The target was an invasion associated locus B family protein from Rhizobiaceae.

Target sequence: MPVSRLIIALVALFYNTAPAFSADCVKWKAEVWDVEGGRAMTAHICQPAKGNDREALLYVQCGEPGKLVLNYDDGGRGDPPGGNPEWNGPAVISTGDQSQEETLSYQAMDGILFLPFGSDSAVLAMLKSGSQITVAPKDAAFKTVSFPLSGSTAALSKLIASCARN

Starting antibody Fv, with VH and VL each numbered sequentially: VH: EVQLVQSGAEVKKPGESLKISCQAFGYEYDNNAIEWIRQMPGQGLEWIGLILTDEDEENYNENFKGQATLSADKSSSTAYLQWSSLKASDTAMYFCARFVDNLAEGTTKMYWGQGTMVTVSS VL: DVVMTQTPLSLPVTPGEPASISCTSGQSVLPSPGFVPLHWYLQKPGQSPKLLIYKTSRRTSGVPDRFSGSGSGTDFTLKISRVEAEDVGVYFCSQSNFTTMTFGQGTKLEIK

The two are predicted to dock like this:
């Protein structure tokens, strides 16, 4: 898109030009996004829009020192369960035969779920192994989406190197 | 413990080329990024560039584009700096370095090679 | 290209007294969410530089607590509360961003 992929919060996504391509949803990339409060190296992957849903997105950014933040947009409406903008709840994150339950938090600005995690956590290892990763929130307001992991190790390595120096 | 070992000192004439190696030992998983920095005698530090070996991506200081070339051989854990058409003003100590986040402890470390002195004189 | 300017360039200090080094950037050092990528290095005579303080105020492992860093925007400071003989060397600040890194000119700290 000619408009930068800056700030997912702009959500200028699905109404103006239905671009025919989600073809770049094949492989993880790491690139700098403009975000509120600055710029952030972002390791990301998408899934093409299905039916009336928007493109789903999974991305990782630097968090607090020594931490990363996983962000999950299921491509849905982005409404908080029960209208609660401070909602959090369980989700199962899985890849191959590995599975872990995590508590995801709703982020009202972007209508997405997020999870801070340590770089030595099982979540990071799952992002770097296997062929797919699945995020399955238990609340019915959110969809389960699986993302390819092709290129994830290289993208995450670039992100983590950025966290160390920046 | 991570250690970066550089190739030995070199004496060159103007117009010659240079290739310096930086080999990593005892490094952690995912040793992806190598920084190159030089220091002219009695002067400050100049950043030359960064190579991201897993992304096959290089970023250079604009002042050194066209002269400096970064490469890596992952099988030998070795990064290279090449410099074409040396000038006397390229006389400097050349360092490789690497940031490492110790994410279990929430700290950052940086490892430096011992430096490679390059003297360019007629 | 962010220009980093250090003052002073030469800093003679009596042992036991405090020292302060200023680093000024030509542009605001834009924070990534949660930190400011302004770093301090010490190069002792005959050695490679070593990271001393990272992300404005965080000491690397083994750095004594008499060293502290602070600042924001364009103005950053390294302080040594009580200078010791082992603190002799050249101190550099640096700013990094996602594609580049720049250093200040260096401050030579020496015992007078």
């Amino acid at each position: 898109m000619p408009v930068s992929r800056l700030i997912i919060a702009l959500v200028a996504l699905f109404y103006n030009t239905a671009p025919a391509f989600s073809a770049d949803c094949v492989k993880w990339k790491a690139e700098v996004w403009d975000v509120e409060g600055g710029r952030a190296m972002t390791a990301h992957i998408c899934q093409p829009a299905k039916g009336n849903d928007r493109e789903a997105l999974l991305y990782v950014q630097c968090g607090e020192p020594g931490k990363l933040v996983l962000n999950y947009d299921d491509g849905g409406r982005g409404d908080p369960p029960g209208g609660n903008p401070e909602w959090n709840g369980p989700a199962v994150i899985s890849t191959g035969d590995q599975s872990q339950e995590e508590t995801l938090s709703y982020q009202a600005m972007d209508g997405i779920l997020f999870l801070p995690f340590g770089s030595d956590s099982a979540v990071l290892a799952m992002l770097k192994s296997g062929s797919q990763i699945t995020v399955a929130p238990k609340d019915a307001a959110f969809k389960t989406v699986s993302f390819p992991l092709s290129g994830s190790t290289a993208a995450l390595s670039k992100l983590i190197a950025s966290c160390a120096r920046n | 413990e991570v250690q970066l070992v550089q190739s030995g000192a070199e004496v060159k004439k103007p117009g010659e080329s240079l290739k310096i190696s930086c080999q990593a030992f005892g490094y952690e998983y995912d040793n992806n990024a190598i920084e190159w920095i030089r220091q002219m005698p009695g002067q400050g530090l100049e950043w030359i560039g960064l190579i991201l070996t897993d992304e096959d991506e290089e970023n250079y200081n604009e002042n050194f584009k066209g002269q400096a070339t970064l490469s890596a051989d992952k099988s030998s854990s070795t990064a290279y700096l090449q410099w074409s058409s040396l000038k006397a003003s390229d006389t400097a100590m050349y360092f490789c370095a690497r940031f490492v986040d110790n994410l279990a402890e929430g700290t950052t470390k940086m490892y430096w090679g011992q430096g490679t002195m390059v003297t360019v004189s007629s | 290209d962010v220009v980093m300017t250090q003052t002073p360039l030469s800093l003679p200090v009596t042992p036991g007294e405090p020292a302060s080094i200023s680093c000024t950037s030509g542009q605001s050092v834009l924070p990534s969410p949660g930190f400011v990528p302004l770093h301090w290095y010490l190069q002792k005579p005959g050695q490679s530089p070593k990271l001393l303080i990272y992300k404005t105020s965080r000491r690397t492992s083994g750095v004594p607590d008499r060293f502290s860093g602070s600042g924001s925007g364009t103005d950053f400071t390294l302080k040594i509360s009580r200078v010791e003989a082992e603190d002799v060397g050249v101190y550099f600040c640096s700013q990094s961003n996602f594609t580049t890194m720049t250093f200040g000119q260096g401050t030579k700290l020496e015992i007078k």

Every structure and every effect on binding described here came from computation, not experiment.

## Mutant 1: VH 57, VL 32 and VL 99

Valine in place of VH Glu57, phenylalanine in place of VL Ser32 and arginine in place of VL Thr99 seemed to lower predicted affinity. The mutant could not be placed reliably on the target. VH Glu57 had formed a salt bridge with target Lys158, which valine cannot do, while the two VL residues had only grazed the target. Losing that charge pair was a plausible cause, but the replacements were not tested separately.

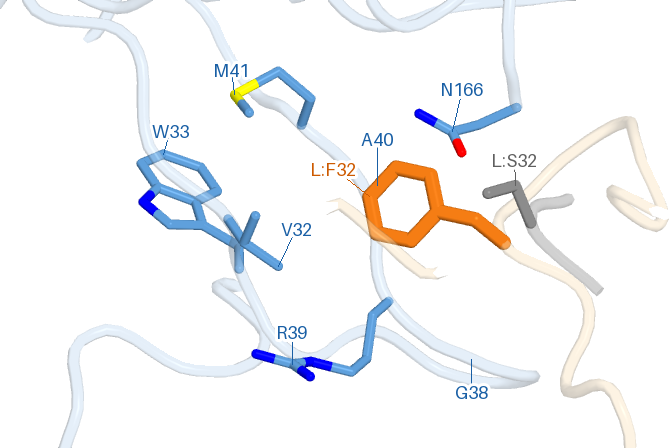
Phenylalanine (orange) in place of VL Ser32 (gray), laid onto the earlier design's pose, with target residues including Val32, Arg39 and Asn166 in blue. In every panel, a dashed line is a polar contact in that particular model; a bond that most other predictions lack is treated as absent in the text.

## Mutant 2: VL 35 and VL 98

Lysine in place of VL Phe35, with valine in place of VL Phe98, was predicted to reduce affinity, and no dependable pose emerged. VL Phe35 had been peripheral, but VL Phe98 had lain against target Val32, Arg39, Ala40, Met41 and Asn166. Valine probably covered too little of this patch, though the lysine may also have contributed.

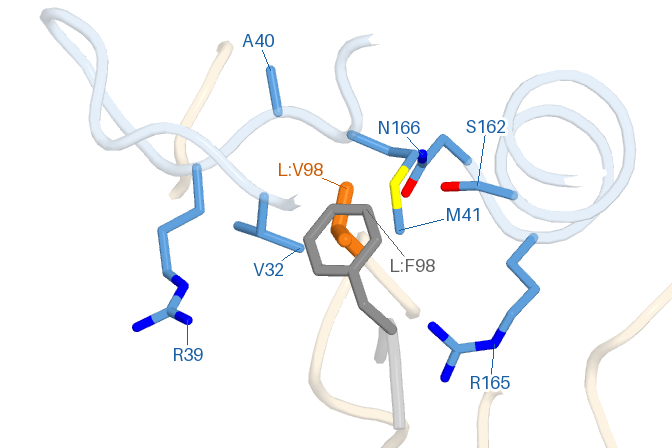
Valine in place of VL Phe98, with target Val32, Arg39, Ala40, Met41 and Asn166.

## Mutant 3: VL 98

With leucine alone in place of VL Phe98, computed binding was weaker than for the best design so far, still the starting Fv. The binding mode again became uncertain. Since leucine is also hydrophobic, the patch around target Val32 and Met41 apparently needed something more, perhaps the flat face of the ring.

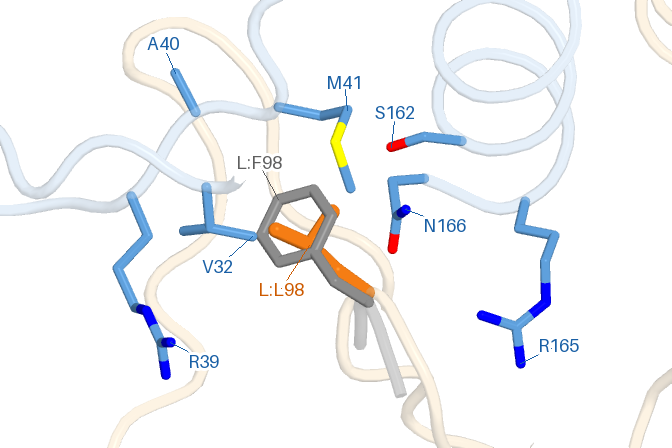
Leucine in place of VL Phe98, with target Val32, Arg39, Ala40, Met41 and Asn166.

## Mutant 4: VH 52

Tyrosine in place of VH Leu52 seemed to help binding in the model. Both side chains rested against target Lys158, and nearby VH Leu50 gained a contact with target Arg165. An aromatic ring may give the long lysine side chain a broader surface to lie along. This mutant became the best design so far.

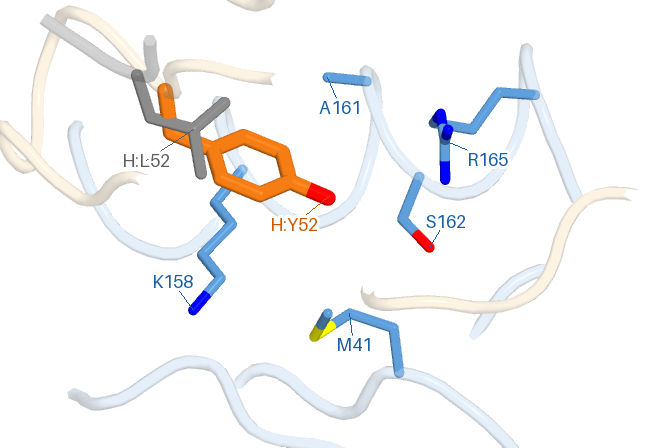
Tyrosine in place of VH Leu52, with target Lys158, Ala161, Ser162 and Arg165.

## Mutant 5: VL 35

Leucine in place of VL Phe35 appeared to leave predicted affinity about where it was. In the best design so far the ring had rested on target Pro65, whereas leucine made no lasting contact. That packing presumably contributed little, and the replacement was not kept.

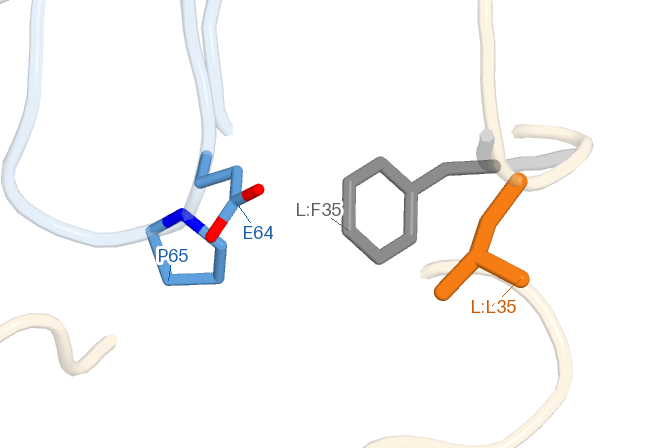
Leucine in place of VL Phe35, with target Glu64 and Pro65.

## Mutant 6: VH 30, VH 99 and VH 100

Threonine in place of VH Asp30, valine in place of VH Phe99 and isoleucine in place of VH Val100 sharply reduced predicted affinity, leaving no credible pose. VH Asp30 had made a salt bridge with target Lys128 and a backbone hydrogen bond with target Ser157. VH Phe99 had packed against target Ala164 and Arg165, while VH Val100 only brushed the former. Losing either the charge or the ring could have accounted for the drop.

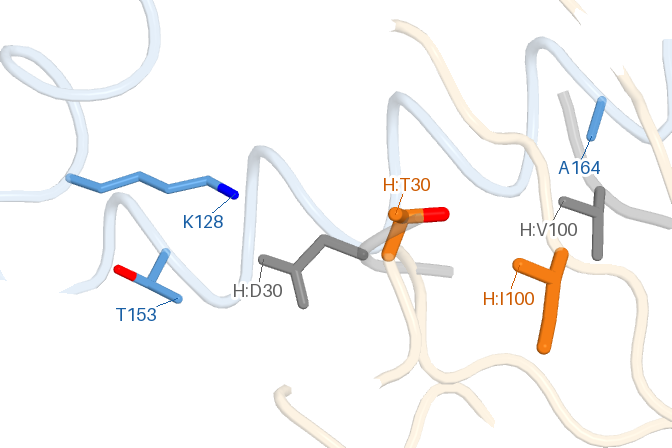
Threonine in place of VH Asp30 and isoleucine in place of VH Val100, with target Lys128, Thr153 and Ala164.

## Mutant 7: VH 99

With aspartate in place of VH Phe99, modelled binding was far weaker than for the best design so far, and the pose was unresolved. An acid beside target Arg165 might look attractive, but that arginine already had a partner in VH Glu35. Aspartate likely gave up the ring's packing on target Ala164 and Arg165 while putting a charge where it was costly to bury.

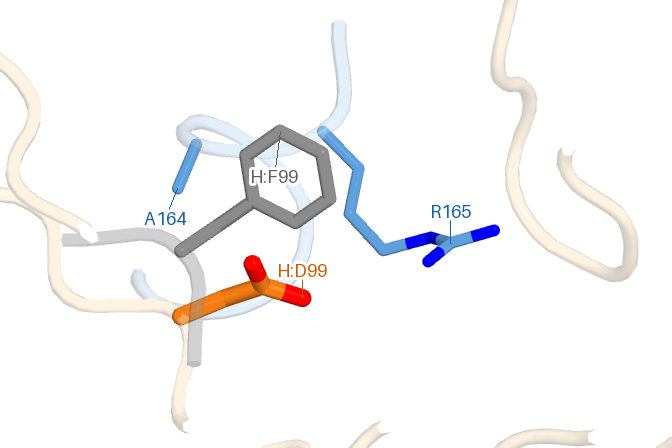
Aspartate in place of VH Phe99, with target Ala164 and Arg165.

## Mutant 8: VL 55

Aspartate in place of VL Lys55 was predicted to hurt binding badly, and no trustworthy complex resulted. The lysine had hydrogen-bonded to the backbone of target Cys163, near the end of a helix, where exposed carbonyls favor a positive donor. A short, negative side chain could not play that role and may have been repelled.

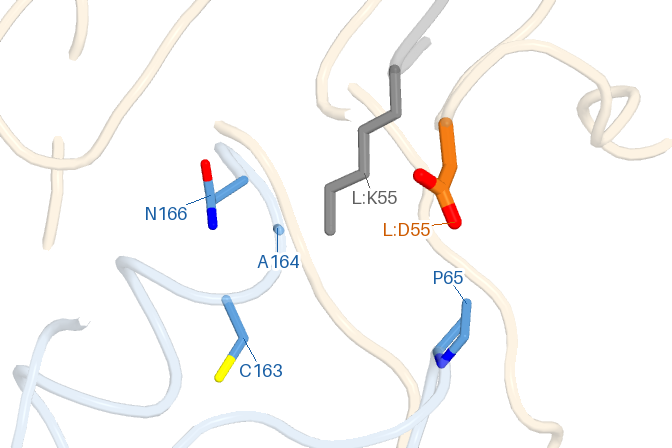
Aspartate in place of VL Lys55, with target Pro65, Cys163, Ala164 and Asn166.

## Mutant 9: VH 31 and VL 98

Tryptophan in place of VH Asn31, with threonine in place of VL Phe98, appeared to lower computed affinity. The tryptophan found no stable partner, where asparagine had touched target Ala161. Threonine still reached target Val32 and Met41 and made backbone hydrogen bonds with target Arg165 and Asn166, but lost the packing on target Arg39 and Ala40. Elsewhere, VH Asp101 gained a hydrogen bond to the backbone of target Ala164, and VL Ser96 lost one to target Asn166. The new bonds apparently did not make up for the losses at the two sites.

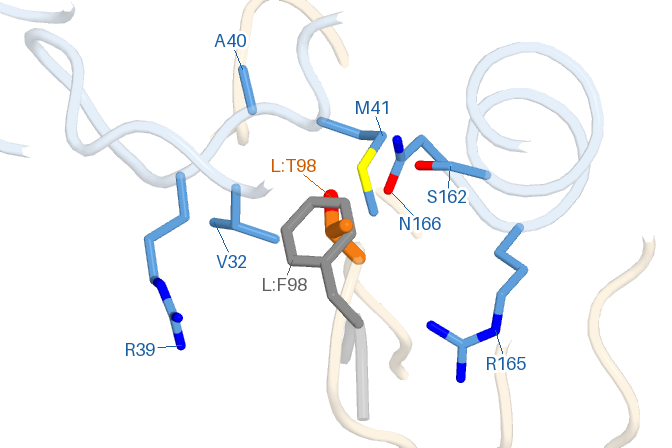
Threonine in place of VL Phe98, with target Val32, Met41, Arg165 and Asn166.

## Mutant 10: VH 104

Aspartate in place of VH Ala104 was roughly neutral for predicted affinity and was not carried forward. It hydrogen-bonded to target Ser119, which alanine had only skimmed. Such a bond may gain little if it merely replaces bonds to water.

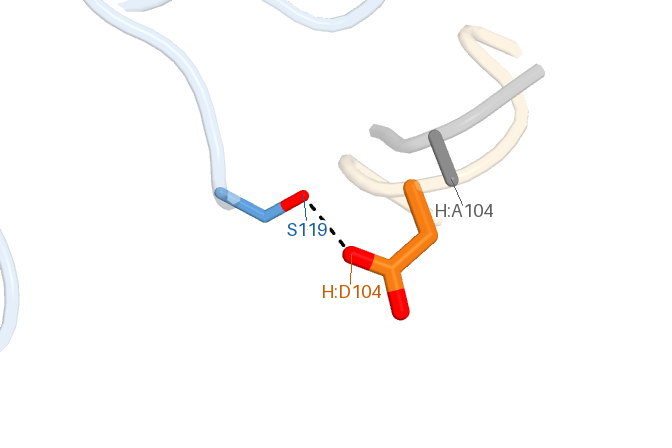
Aspartate in place of VH Ala104, with target Ser119.

## Mutant 11: VH 108

With serine in place of VH Thr108, expected binding was about level with the best design so far, which stayed unchanged. Serine still packed against target Ala164, suggesting that the threonine methyl was dispensable. Target Arg165 exchanged a contact with VH Leu50 for one with VL Met101.

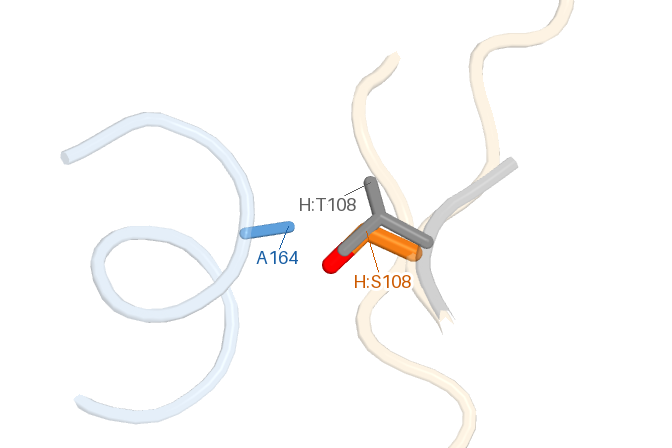
Serine in place of VH Thr108, with target Ala164.

## Mutant 12: VL 98

Tryptophan in place of VL Phe98 seemed very damaging to binding in the model, and the Fv had no well-defined position. The larger ring system probably did not fit among target Val32, Arg39, Ala40, Met41 and Asn166. With the smaller replacements also faring poorly, this looked like a site closely matched to phenylalanine.

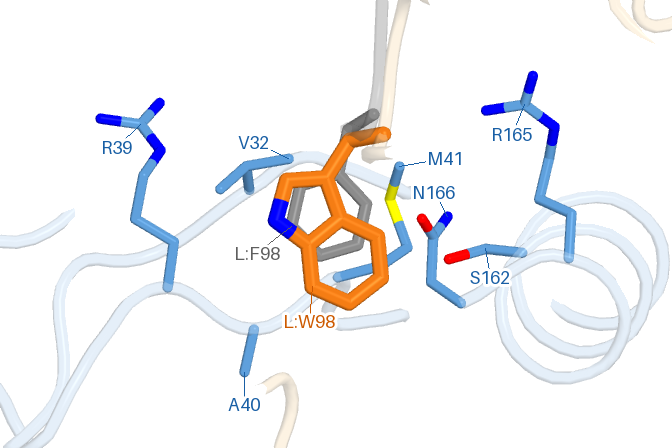
Tryptophan in place of VL Phe98, with target Val32, Arg39, Ala40, Met41 and Asn166.

## Mutant 13: VH 50, VH 99 and VH 104

Phenylalanine in place of VH Leu50, isoleucine in place of VH Phe99 and valine in place of VH Ala104 left predicted affinity much lower, with no convincing pose. VH Leu50 and VH Phe99 had both touched target Arg165, whereas VH Ala104 was marginal. Every mutant lacking a ring at VH 99 had fared badly, which pointed to that position, although crowding at VH 50 could not be excluded.

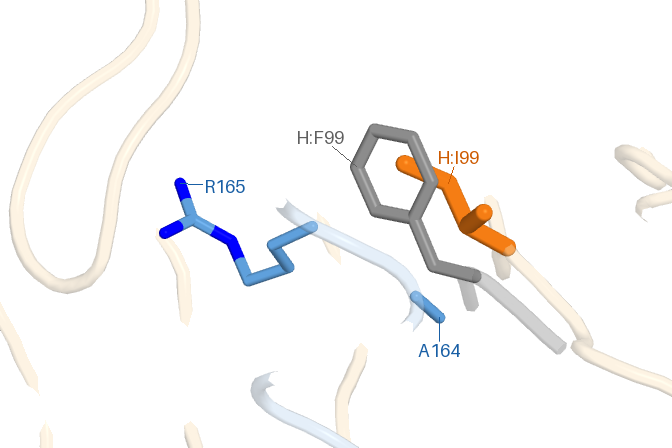
Isoleucine in place of VH Phe99, with target Ala164 and Arg165.

## Mutant 14: VH 101 and VL 31

Tyrosine in place of VH Asp101, with glutamine in place of VL Pro31, greatly enhanced predicted affinity. Aspartate had packed only on target Ala164. Tyrosine spread across target Ile160, Cys163 and Ala164 and hydrogen-bonded to the backbone of target Gly66, a natural fit for a nonpolar ring with a polar tip. The glutamine, like the proline, stayed at the fringe, so tyrosine was the likelier contributor, though it was not tested alone.

VH Leu103 also gained packing on target Lys67, and VH Thr108 a hydrogen bond to the backbone of target Ala164. Contacts of VH Leu50 with target Arg165 and VL Arg58 with target Pro65 disappeared. Both replacements entered the best design so far.

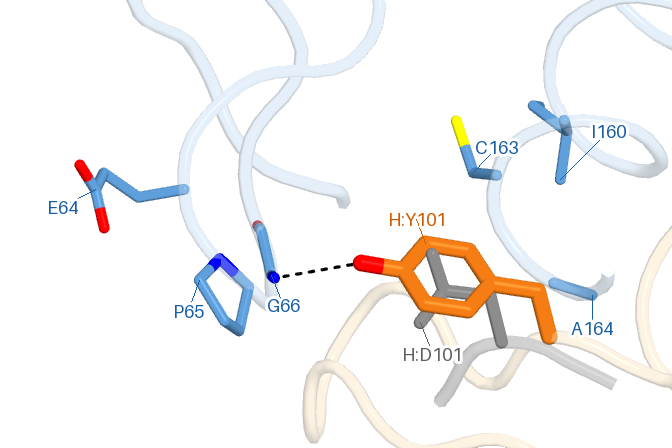
Tyrosine in place of VH Asp101, with target Gly66, Ile160, Cys163 and Ala164.

## Mutant 15: VH 99, VH 108 and VL 35

With tryptophan in place of VH Phe99, serine in place of VH Thr108 and glutamine in place of VL Phe35, computed binding was stronger than for the best design so far. In that design VH Phe99 had packed only on target Arg165, and tryptophan reached target Ala164 as well. Serine preserved threonine's packing and hydrogen bond at target Ala164, while glutamine gave up a faint touch on target Gly63. VL His39 and VL Lys55 gained packing on target Arg165, and VL Asn97 traded its backbone bond to that arginine for a hydrogen bond to target Arg39.

Earlier single replacements at VH 108 and VL 35 had been neutral, so the larger ring was the most plausible source of the gain, without being isolated. All three were kept.

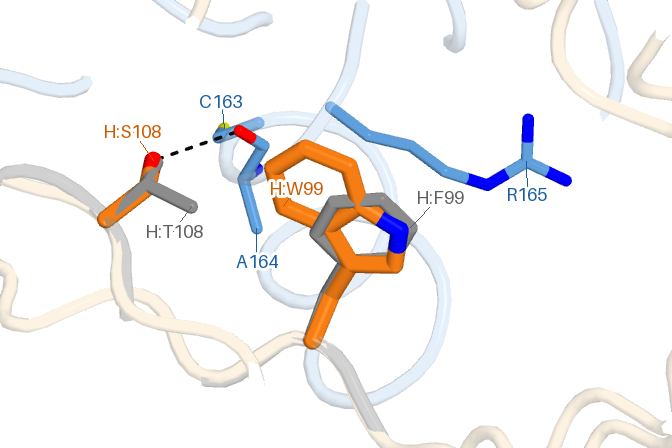
Tryptophan in place of VH Phe99 and serine in place of VH Thr108, with target Cys163, Ala164 and Arg165.

## What the predictions favor

Mutant 15 was the best design overall, with a confidently modelled interface and far stronger predicted binding than the start. It carried VH Tyr52, Trp99, Tyr101 and Ser108, and VL Gln31 and Gln35.

Final sequences: VH: EVQLVQSGAEVKKPGESLKISCQAFGYEYDNNAIEWIRQMPGQGLEWIGLIYTDEDEENYNENFKGQATLSADKSSSTAYLQWSSLKASDTAMYFCARWVYNLAEGTSKMYWGQGTMVTVSS VL: DVVMTQTPLSLPVTPGEPASISCTSGQSVLQSPGQVPLHWYLQKPGQSPKLLIYKTSRRTSGVPDRFSGSGSGTDFTLKISRVEAEDVGVYFCSQSNFTTMTFGQGTKLEIK

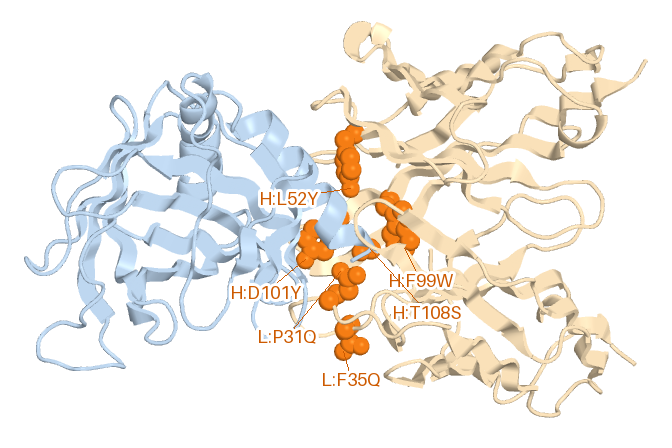
The final complex, with the target pale blue, the binder pale orange and side chains differing from the start as orange spheres.

The predictions favor a binder that grips the target's C-terminal helix with aromatic side chains: tyrosine at VH 52 against target Lys158, tryptophan or phenylalanine at VH 99 over target Ala164 and Arg165, and tyrosine at VH 101 between target Ile160 and Gly66. VL 98 needs phenylalanine for the patch around target Val32 and Met41.

Around these, the models favor lysine at VL 55 for the backbone of target Cys163, and a small hydroxyl side chain at VH 108. They also retain acids at VH 30, 35 and 57, paired with target Lys128, Arg165 and Lys158 respectively, though none was tested singly. VL 35 and VH 104 appear more tolerant. The changes to avoid are removing the ring at VH 99, shrinking or enlarging VL 98, and reversing the charge at VL 55.